The target is acyl-CoA-binding protein.

Target sequence: MSDQSAFERARAESQSLPSKPDNMTLLKLYSLYKQGSEGDVTAERPGGFDFVGAAKYDAWAALKGKPQAEAQGEYVALVEQLKGG

Starting minibinder sequence: GLSEEDEEDAQLMLAYFQQQLQKFIKIGKADKKKFRELLPEIFEEFEQMRKVVREKYGDDPEASKEVEQFYNDLLEFAKKQ

Predicted starting complex, target first:
């Protein structure tokens, strides 16, 4: 059950987690945050050897069509899981 | 050392290459001819990864270790095809 206050709280808490998330979890946090806050990606995929940009784009684009409220709920759940260690 | 933003970016780049390695292994298992056709581009991309880590994230020993492991895994898989 998503809640804008819970989403904002989870964002703040994600910046002070007890341990650093692994690479794939960090990317999942990024993508769920973007989908929850902005909806579907609208920018173009970056070209060249912009590997960070490609990772961010591909992860966000994979969530295309997911309602913002659902992405917010998934984001909150993931942050809560990471807080528990 | 690296800033917090640079450490996060390094992790995201490593996530990208973890996904790329899994994708290319899946292709190689399913369609060896296609894998061989893509191989020059695959290795060029992984060589650029190694260059970026050396030049931009060289102070992060974990990133360096993971990058070399991804490259070695690709190389060993390619030898078996």
């Amino acid at each position: 059950m998503s809640d804008q206050s819970a989403f904002e709280r989870a964002r703040a808490e994600s910046q002070s987690l007890p341990s650093k998330p692994d690479n794939m979890t960090l990317l999942k946090l990024y993508s769920l945050y973007k989908q929850g806050s902005e909806g579907d990606v609208t920018a173009e995929r970056p070209g060249g050897f912009d590997f960070v940009g490609a990772a961010k784009y591909d992860a966000w684009a994979a969530l295309k069509g997911k309602p913002q409220a659902e992405a917010q709920g998934e984001y909150v759940a993931l942050v809560e899981q990471l807080k528990g260690g | 050392g690296l800033s917090e933003e640079d450490e996060e970016d390094a992790q995201l780049m490593l996530a990208y290459f973890q996904q790329q390695l899994q994708k290319f292994i899946k292709i190689g298992k399913a369609d060896k001819k296609k894998f061989r056709e893509l191989l020059p581009e695959i290795f060029e991309e992984f060589e650029q990864m190694r260059k970026v880590v050396r030049e931009k994230y060289g102070d992060d020993p974990e990133a360096s270790k993971e990058v070399e492991q991804f490259y070695n895994d690709l190389l060993e898989f390619a030898k078996k095809q």

All structures and binding effects described here are computed, and none has been tested by experiment.

## Design 1

The starting binder, the first template, receives E7Y, D9F, L12T and L14S in helix 1. E7 forms a salt bridge with target K20, D9 meets target V52, L12 lies against target L26, L27, V52 and K56, and L14 grazes target N23.

The combination is predicted to be severely damaging. No reliable pose emerges, though losing both a charge pair and leucine's nonpolar surface is a plausible cause.

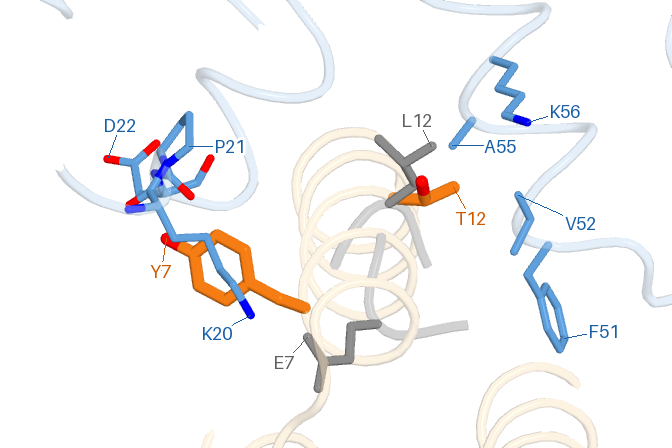
L12T and E7Y overlaid on the template's pose near target K20, V52 and K56, with old side chains gray, new ones orange and target residues blue. Throughout, dashed lines are the polar contacts of just the one model drawn; the discussion ignores those that don't recur across predictions.

## Design 2

The substitutions are D9E, Q11E, M13L and Q48K. Q11 contacts target K20, N23 and L26, hydrogen-bonding to N23 and the P21 backbone. D9 touches target V52, M13 target F51, and Q48 target F49 and F51.

This design scores far below the template, and its placement is uncertain. Q11E is one suspect, since glutamate cannot donate a hydrogen bond to a backbone carbonyl as glutamine can.

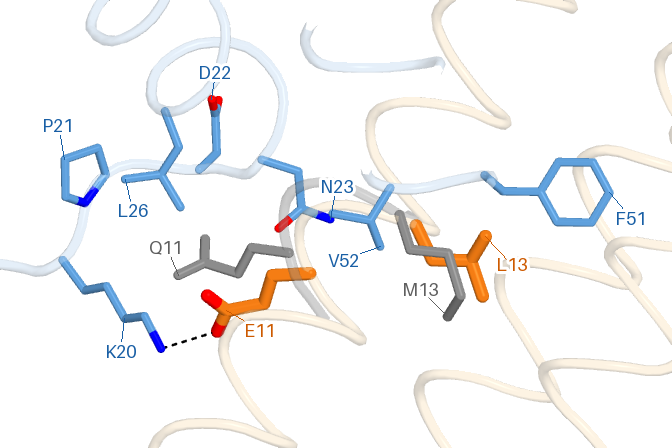
Q11E and M13L with target P21, N23 and F51.

## Design 3

A15V alters a small residue facing target N23 and L27, while Q48Y alters a helix 2 contact with target F49 and F51.

Binding is predicted to weaken sharply, with no dependable pose. Branched valine may crowd the space that alanine fits, but the tyrosine could also be responsible.

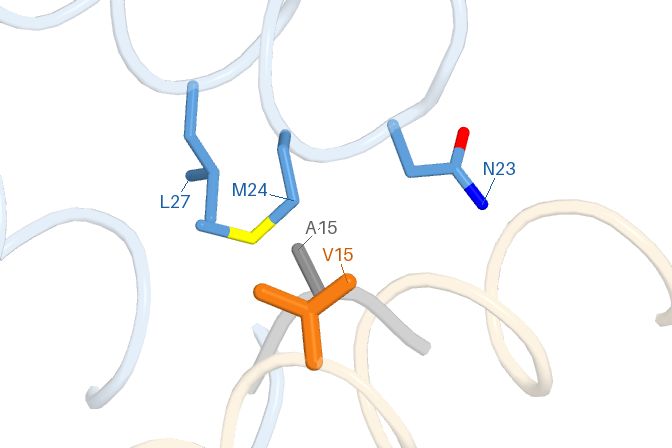
A15V with target N23, M24 and L27.

## Design 4

E8F and E45G replace glutamates that rest against target L26 and F51, respectively.

The pair is predicted to destabilize the complex greatly, and the model cannot place the binder with confidence. Phenylalanine may be too bulky here, while glycine removes a side chain and tends to loosen helices.

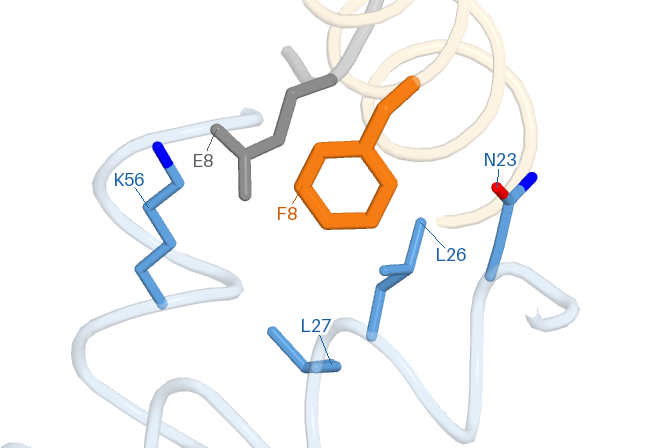
E8F with target L26, L27 and K56.

## Design 5

This design combines E8M, L12N, E44F and E66A. E8 touches target L26, L12 covers target L26, L27, V52 and K56, E44 meets target F49, and E66 hydrogen-bonds to target N23.

It falls far below the template and yields no trustworthy pose. Polar asparagine probably suits the leucine-rich patch poorly, and alanine cannot make the side-chain hydrogen bond.

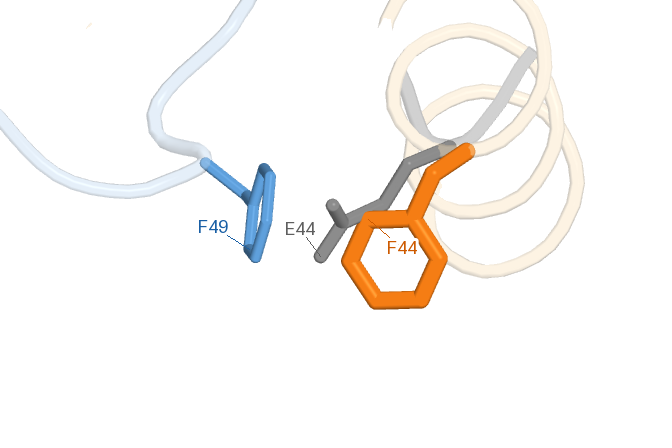
E44F overlaid on the template's pose beside target F49.

## Design 6

In A15D and F17Y, the original alanine sits against target N23 and L27, and the phenylalanine against target F51.

The changes are predicted to be highly damaging, leaving the pose unresolved. Burying a carboxylate beside target L27 would be costly. Together with design 3, this suggests that binder position 15 has little spare room.

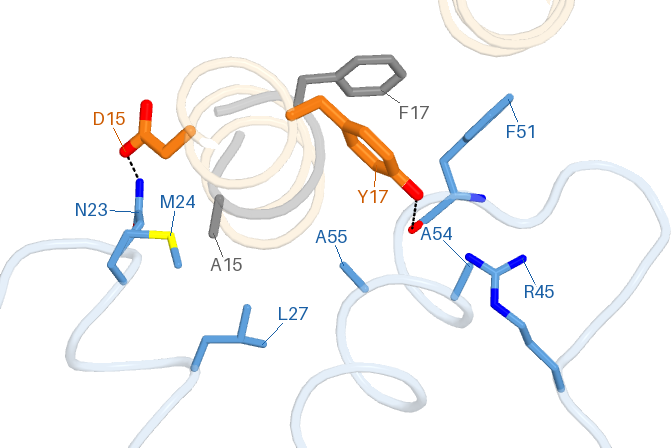
A15D and F17Y with target N23, L27 and F51.

## Design 7

L14A and Y16T shorten neighboring parts of helix 1. L14 only brushes target N23, whereas Y16 spreads across target F51, A54 and A55.

A large loss of binding is predicted, without a credible pose. Threonine is probably too short to cover the surface under the tyrosine ring.

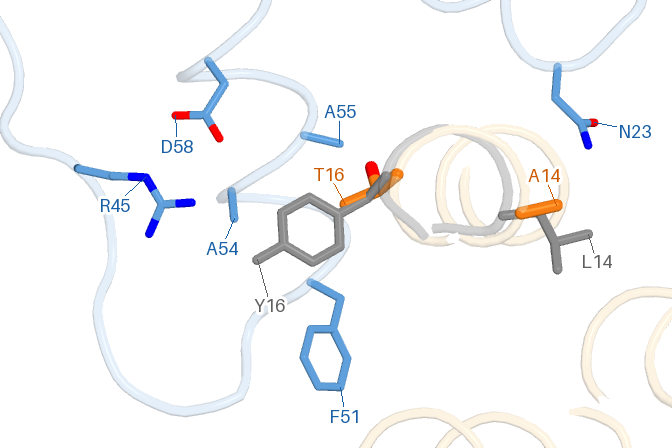
Y16T and L14A overlaid on the template's pose near target N23, F51, A54 and A55.

## Design 8

The starting binder now receives L12F and E66Q. L12 contacts target L26, L27, V52 and K56, and E66 hydrogen-bonds to target N23.

The pair is predicted to strengthen binding and becomes the template. F12 keeps the leucine's partners and also reaches target Y30, while Q66 preserves the hydrogen bond. The ring probably fills this largely nonpolar site more completely, although the two effects are not separated.

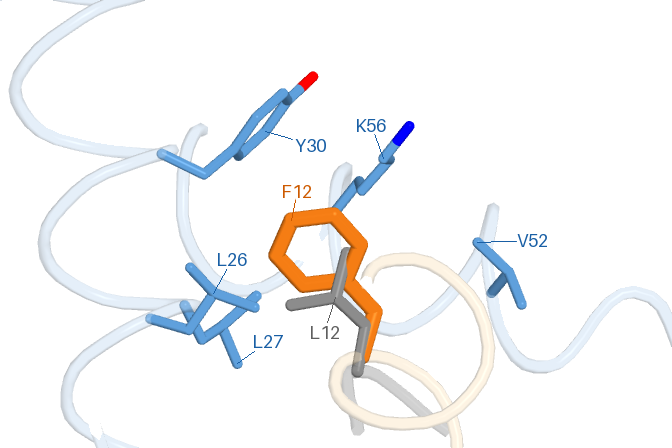
L12F with target L26, L27, Y30, V52 and K56.

## Design 9

E7R reverses a charge that, in this template, only skims target K20. F12V shrinks the residue spanning target L26, L27, Y30, V52 and K56.

The design scores below the template. R7 makes no lasting contact, and V12 retains only target V52 and K56. A new salt bridge from binder D9 to target K56 apparently cannot make up for the lost packing.

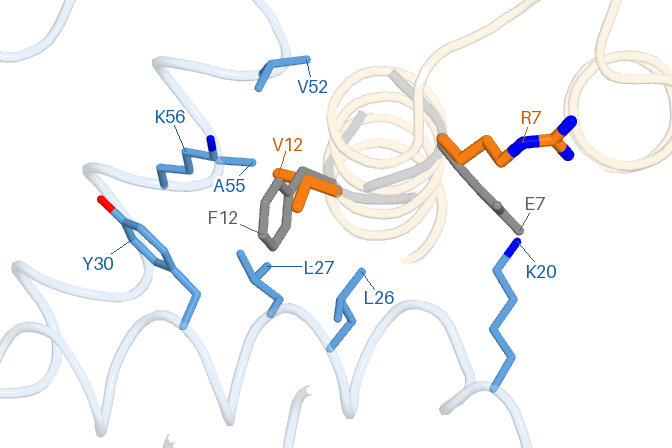
F12V and E7R with target K20, L26, L27, Y30, V52 and K56.

## Design 10

D9N removes a charge beside target V52, and Q19I replaces an amide lying against target M24.

Together they are predicted to be advantageous, and both are carried forward. Each position keeps its partner, while target F51 gains contact with binder M49 and loses it with binder F17. Isoleucine may be a better match for the nonpolar methionine, but its share of the gain is unknown.

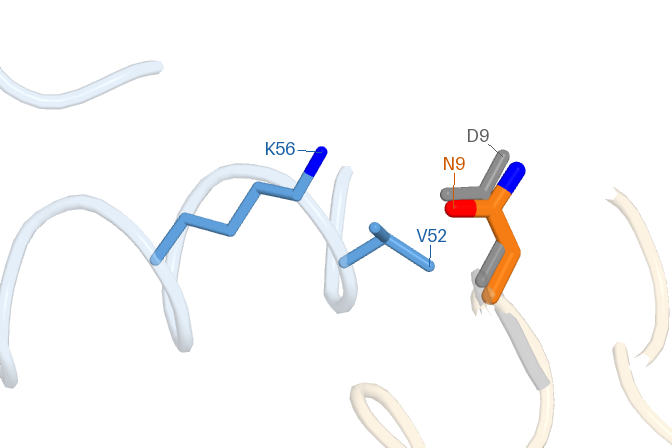
D9N with target V52 and K56.

## Design 11

E7Q neutralizes the salt-bridge partner of target K20, and E8D shortens a side chain touching target L26.

The pair is predicted to be tolerated, with no clear gain, so the template stays. Q7 barely reaches target K20, but D8 takes over the salt bridge and still touches target L26. The lysine seems able to accept an acid from either position.

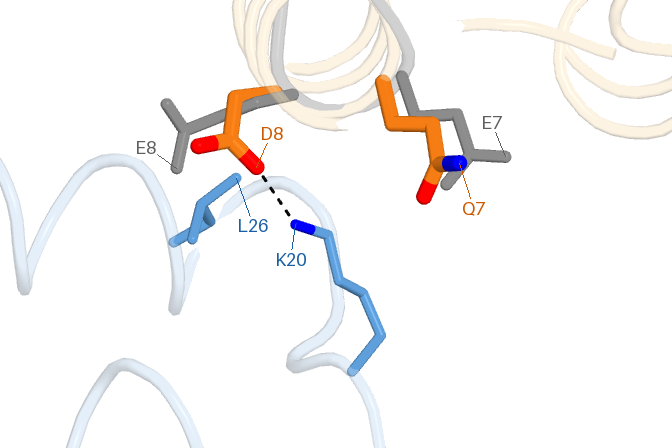
E8D and E7Q with target K20 and L26.

## Design 12

F12L restores leucine where the ring contacts target L26, L27, Y30, V52 and K56. I19L swaps isomers against target M24.

These substitutions are predicted to destabilize the complex. L19 still meets target M24 and binder Y16 gains a hydrogen bond to target R45, but L12 no longer reaches target Y30. As in design 9, the decline accompanies the loss of that aromatic contact.

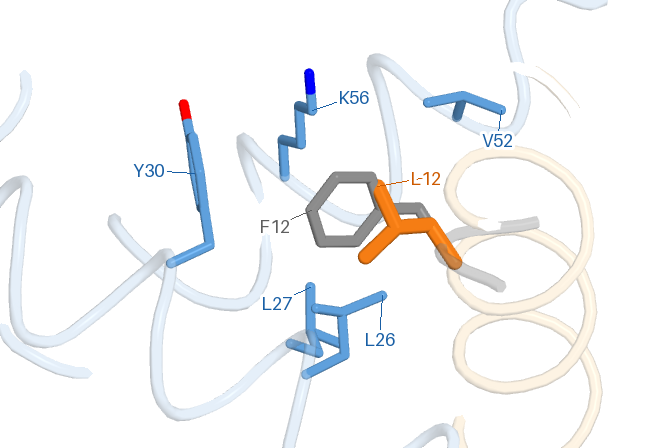
F12L with target L26, L27, Y30, V52 and K56.

## Design 13

The substitutions are M13V, Q48M, D59E and D60S. M13 touches target F51, Q48 touches target F49 and F51, and the two loop aspartates have no persistent target contact.

This design scores above the template and replaces it. V13 and M48 keep the same partners, and hydrogen bonds appear from binder Y16 to target R45 and from binder Q18 to target N23. Flexible, nonpolar methionine may suit the phenylalanines, or the helices may settle better overall. No single change can be credited.

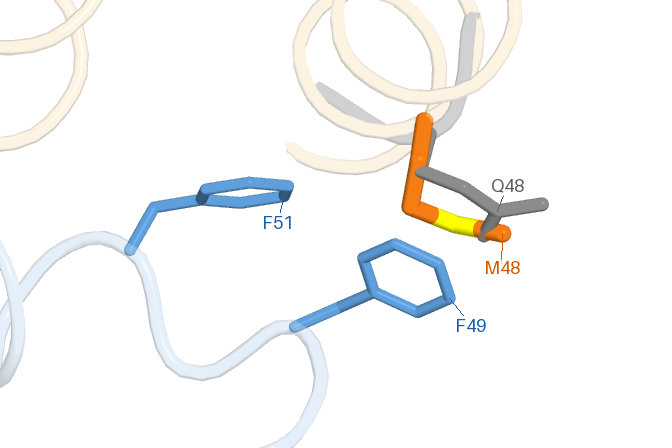
Q48M with target F49 and F51.

## Design 14

L14M, Y16S, M48F and E62D enter together. L14 grazes target N23, and Y16 covers target F51, A54 and A55 while hydrogen-bonding to R45. M48 contacts target F49 and F51, and E62 pairs with target K20.

The set is predicted to weaken binding greatly. M14 settles against target N23 and F48 keeps both phenylalanine contacts, but D62 loses the salt bridge. S16 loses the hydrogen bond and barely reaches target F51 and A55, which again suggests that the tyrosine ring matters.

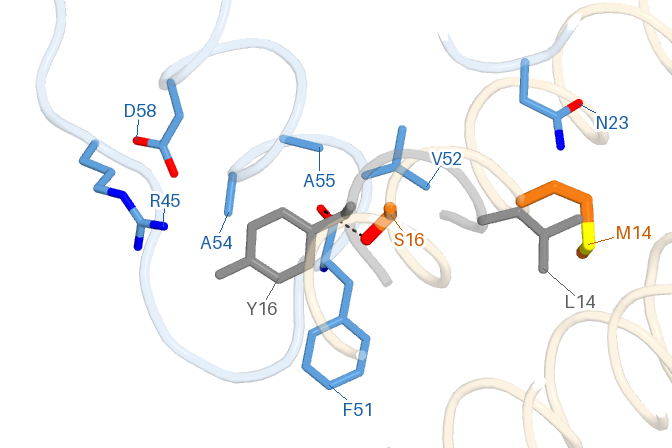
Y16S and L14M with target N23, R45, F51, A54 and A55.

## Design 15

L14V and Y57E alter residues that only lightly touch target N23 and V52, respectively.

The result scores far below the template. V14 now rests against target N23, E57 makes no stable contact, and binder Q18 loses its hydrogen bond to target N23. These modest shifts do not explain so large a drop; the original residues may support the binder's own fold.

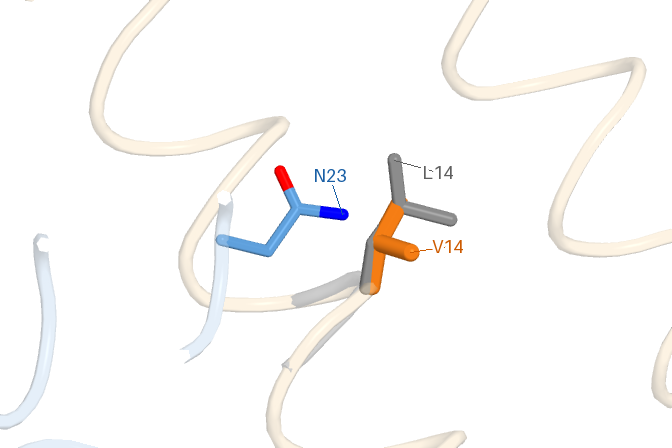
L14V beside target N23.

## Design 16

This design carries N9D, V13L, E59D and Q66E. N9 touches target V52, V13 touches target F51, Q66 hydrogen-bonds to target N23, and E59 lies away from the interface.

Predicted binding is essentially unchanged, and the template is kept. The substituted positions retain their contacts, although binder Q18 loses its hydrogen bond to target N23. Positions 9 and 66 appear to accept an acid or an amide, hinting that F12 and I19 mattered more in the earlier gains.

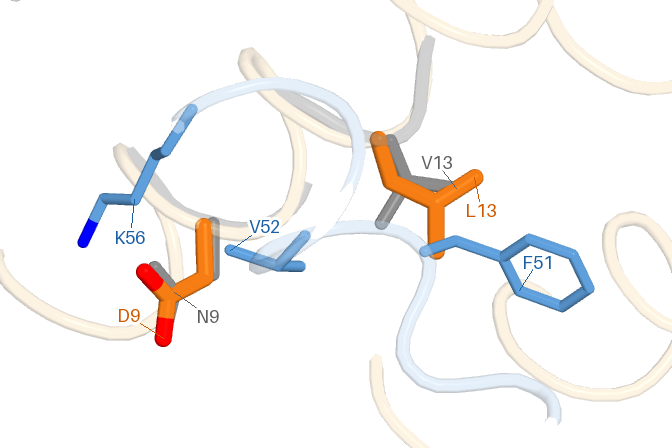
V13L and N9D with target F51, V52 and K56.

## Design 17

Helix 2 receives E41Y, F43V, M48A and V52E. E41 and F43 have no regular target partners, M48 contacts target F49 and F51, and binder V52 contacts target F51.

All four together are predicted to be tolerated, without displacing the template. A48 still meets both phenylalanines, E52 skims target F49, F51 and V52, and Y41 and V43 stay clear. Binder E45 now leans on target F51, perhaps compensating, so a long side chain at position 48 seems dispensable.

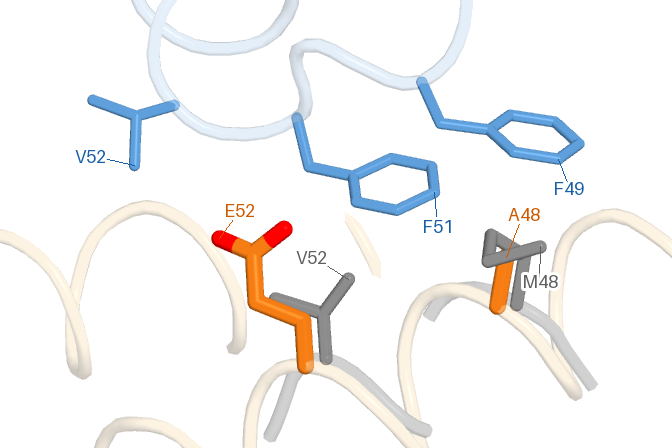
M48A and V52E with target F49, F51 and V52.

## Design 18

F43V and P61L change residues in helices 2 and 3 that make no sustained contact with the target.

The design scores about level with the template, which is retained. Neither new side chain engages the target, probably explaining the lack of effect.

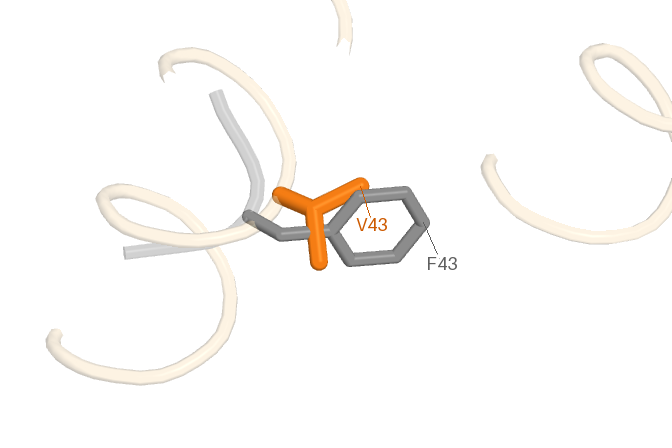
F43V, with no target residue close enough to be drawn.

## Design 19

N9S shortens a contact with target V52. Q11Y replaces the glutamine that fits against target K20, N23 and L26 and hydrogen-bonds to N23 and the P21 backbone.

The pair is predicted to be strongly damaging. S9 barely meets target V52. Y11 touches target K20 and L26 and hydrogen-bonds to K20, but both original hydrogen bonds disappear. Binder E8 and F12 also lose target L26, and binder Q18 loses its bond to target N23, suggesting that the bulky ring displaces helix 1.

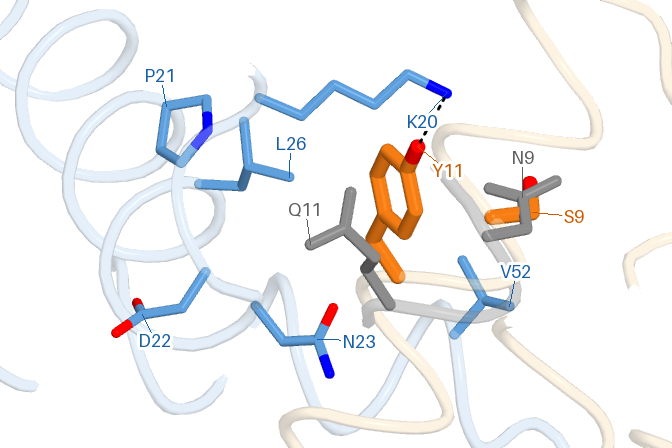
Q11Y and N9S with target K20, P21, N23, L26 and V52.

## What the predictions favor

The best overall is design 13, which carries D9N, L12F, M13V, Q19I, Q48M, D59E, D60S and E66Q. It scores far above the starting binder and has a confidently modeled interface.

Final sequence: GLSEEDEENAQFVLAYFQIQLQKFIKIGKADKKKFRELLPEIFEEFEMMRKVVREKYGESPEASKQVEQFYNDLLEFAKKQ

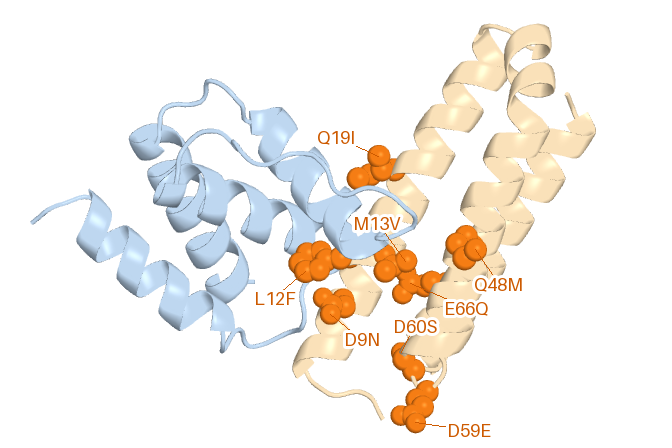
The final complex, with the target pale blue, the binder pale orange and side chains that differ from the start as orange spheres.

The predictions favor a binder whose helix 1 carries most of the interface. They prefer phenylalanine at position 12, reaching target Y30 among L26, L27, V52 and K56, and tyrosine at 16, covering target F51, A54 and A55 and bonding to R45. Glutamine at 11 supplies hydrogen bonds to target P21 and N23, alanine at 15 fits close to target L27, and isoleucine at 19 suits target M24.

The surrounding positions allow more choice. Valine or leucine at binder position 13 and methionine or alanine at 48 serve the target's F49 and F51 patch. Acids at 7 or 8 and at 62 pair with target K20, and glutamine or glutamate at 66 bonds to target N23.

The predictions argue against shrinking binder residues 12 or 16, enlarging A15 or replacing Q11. Every design that changes L14 also fares badly, despite its slight target contact. Because the substitutions all come in groups, these preferences for individual positions remain inferences.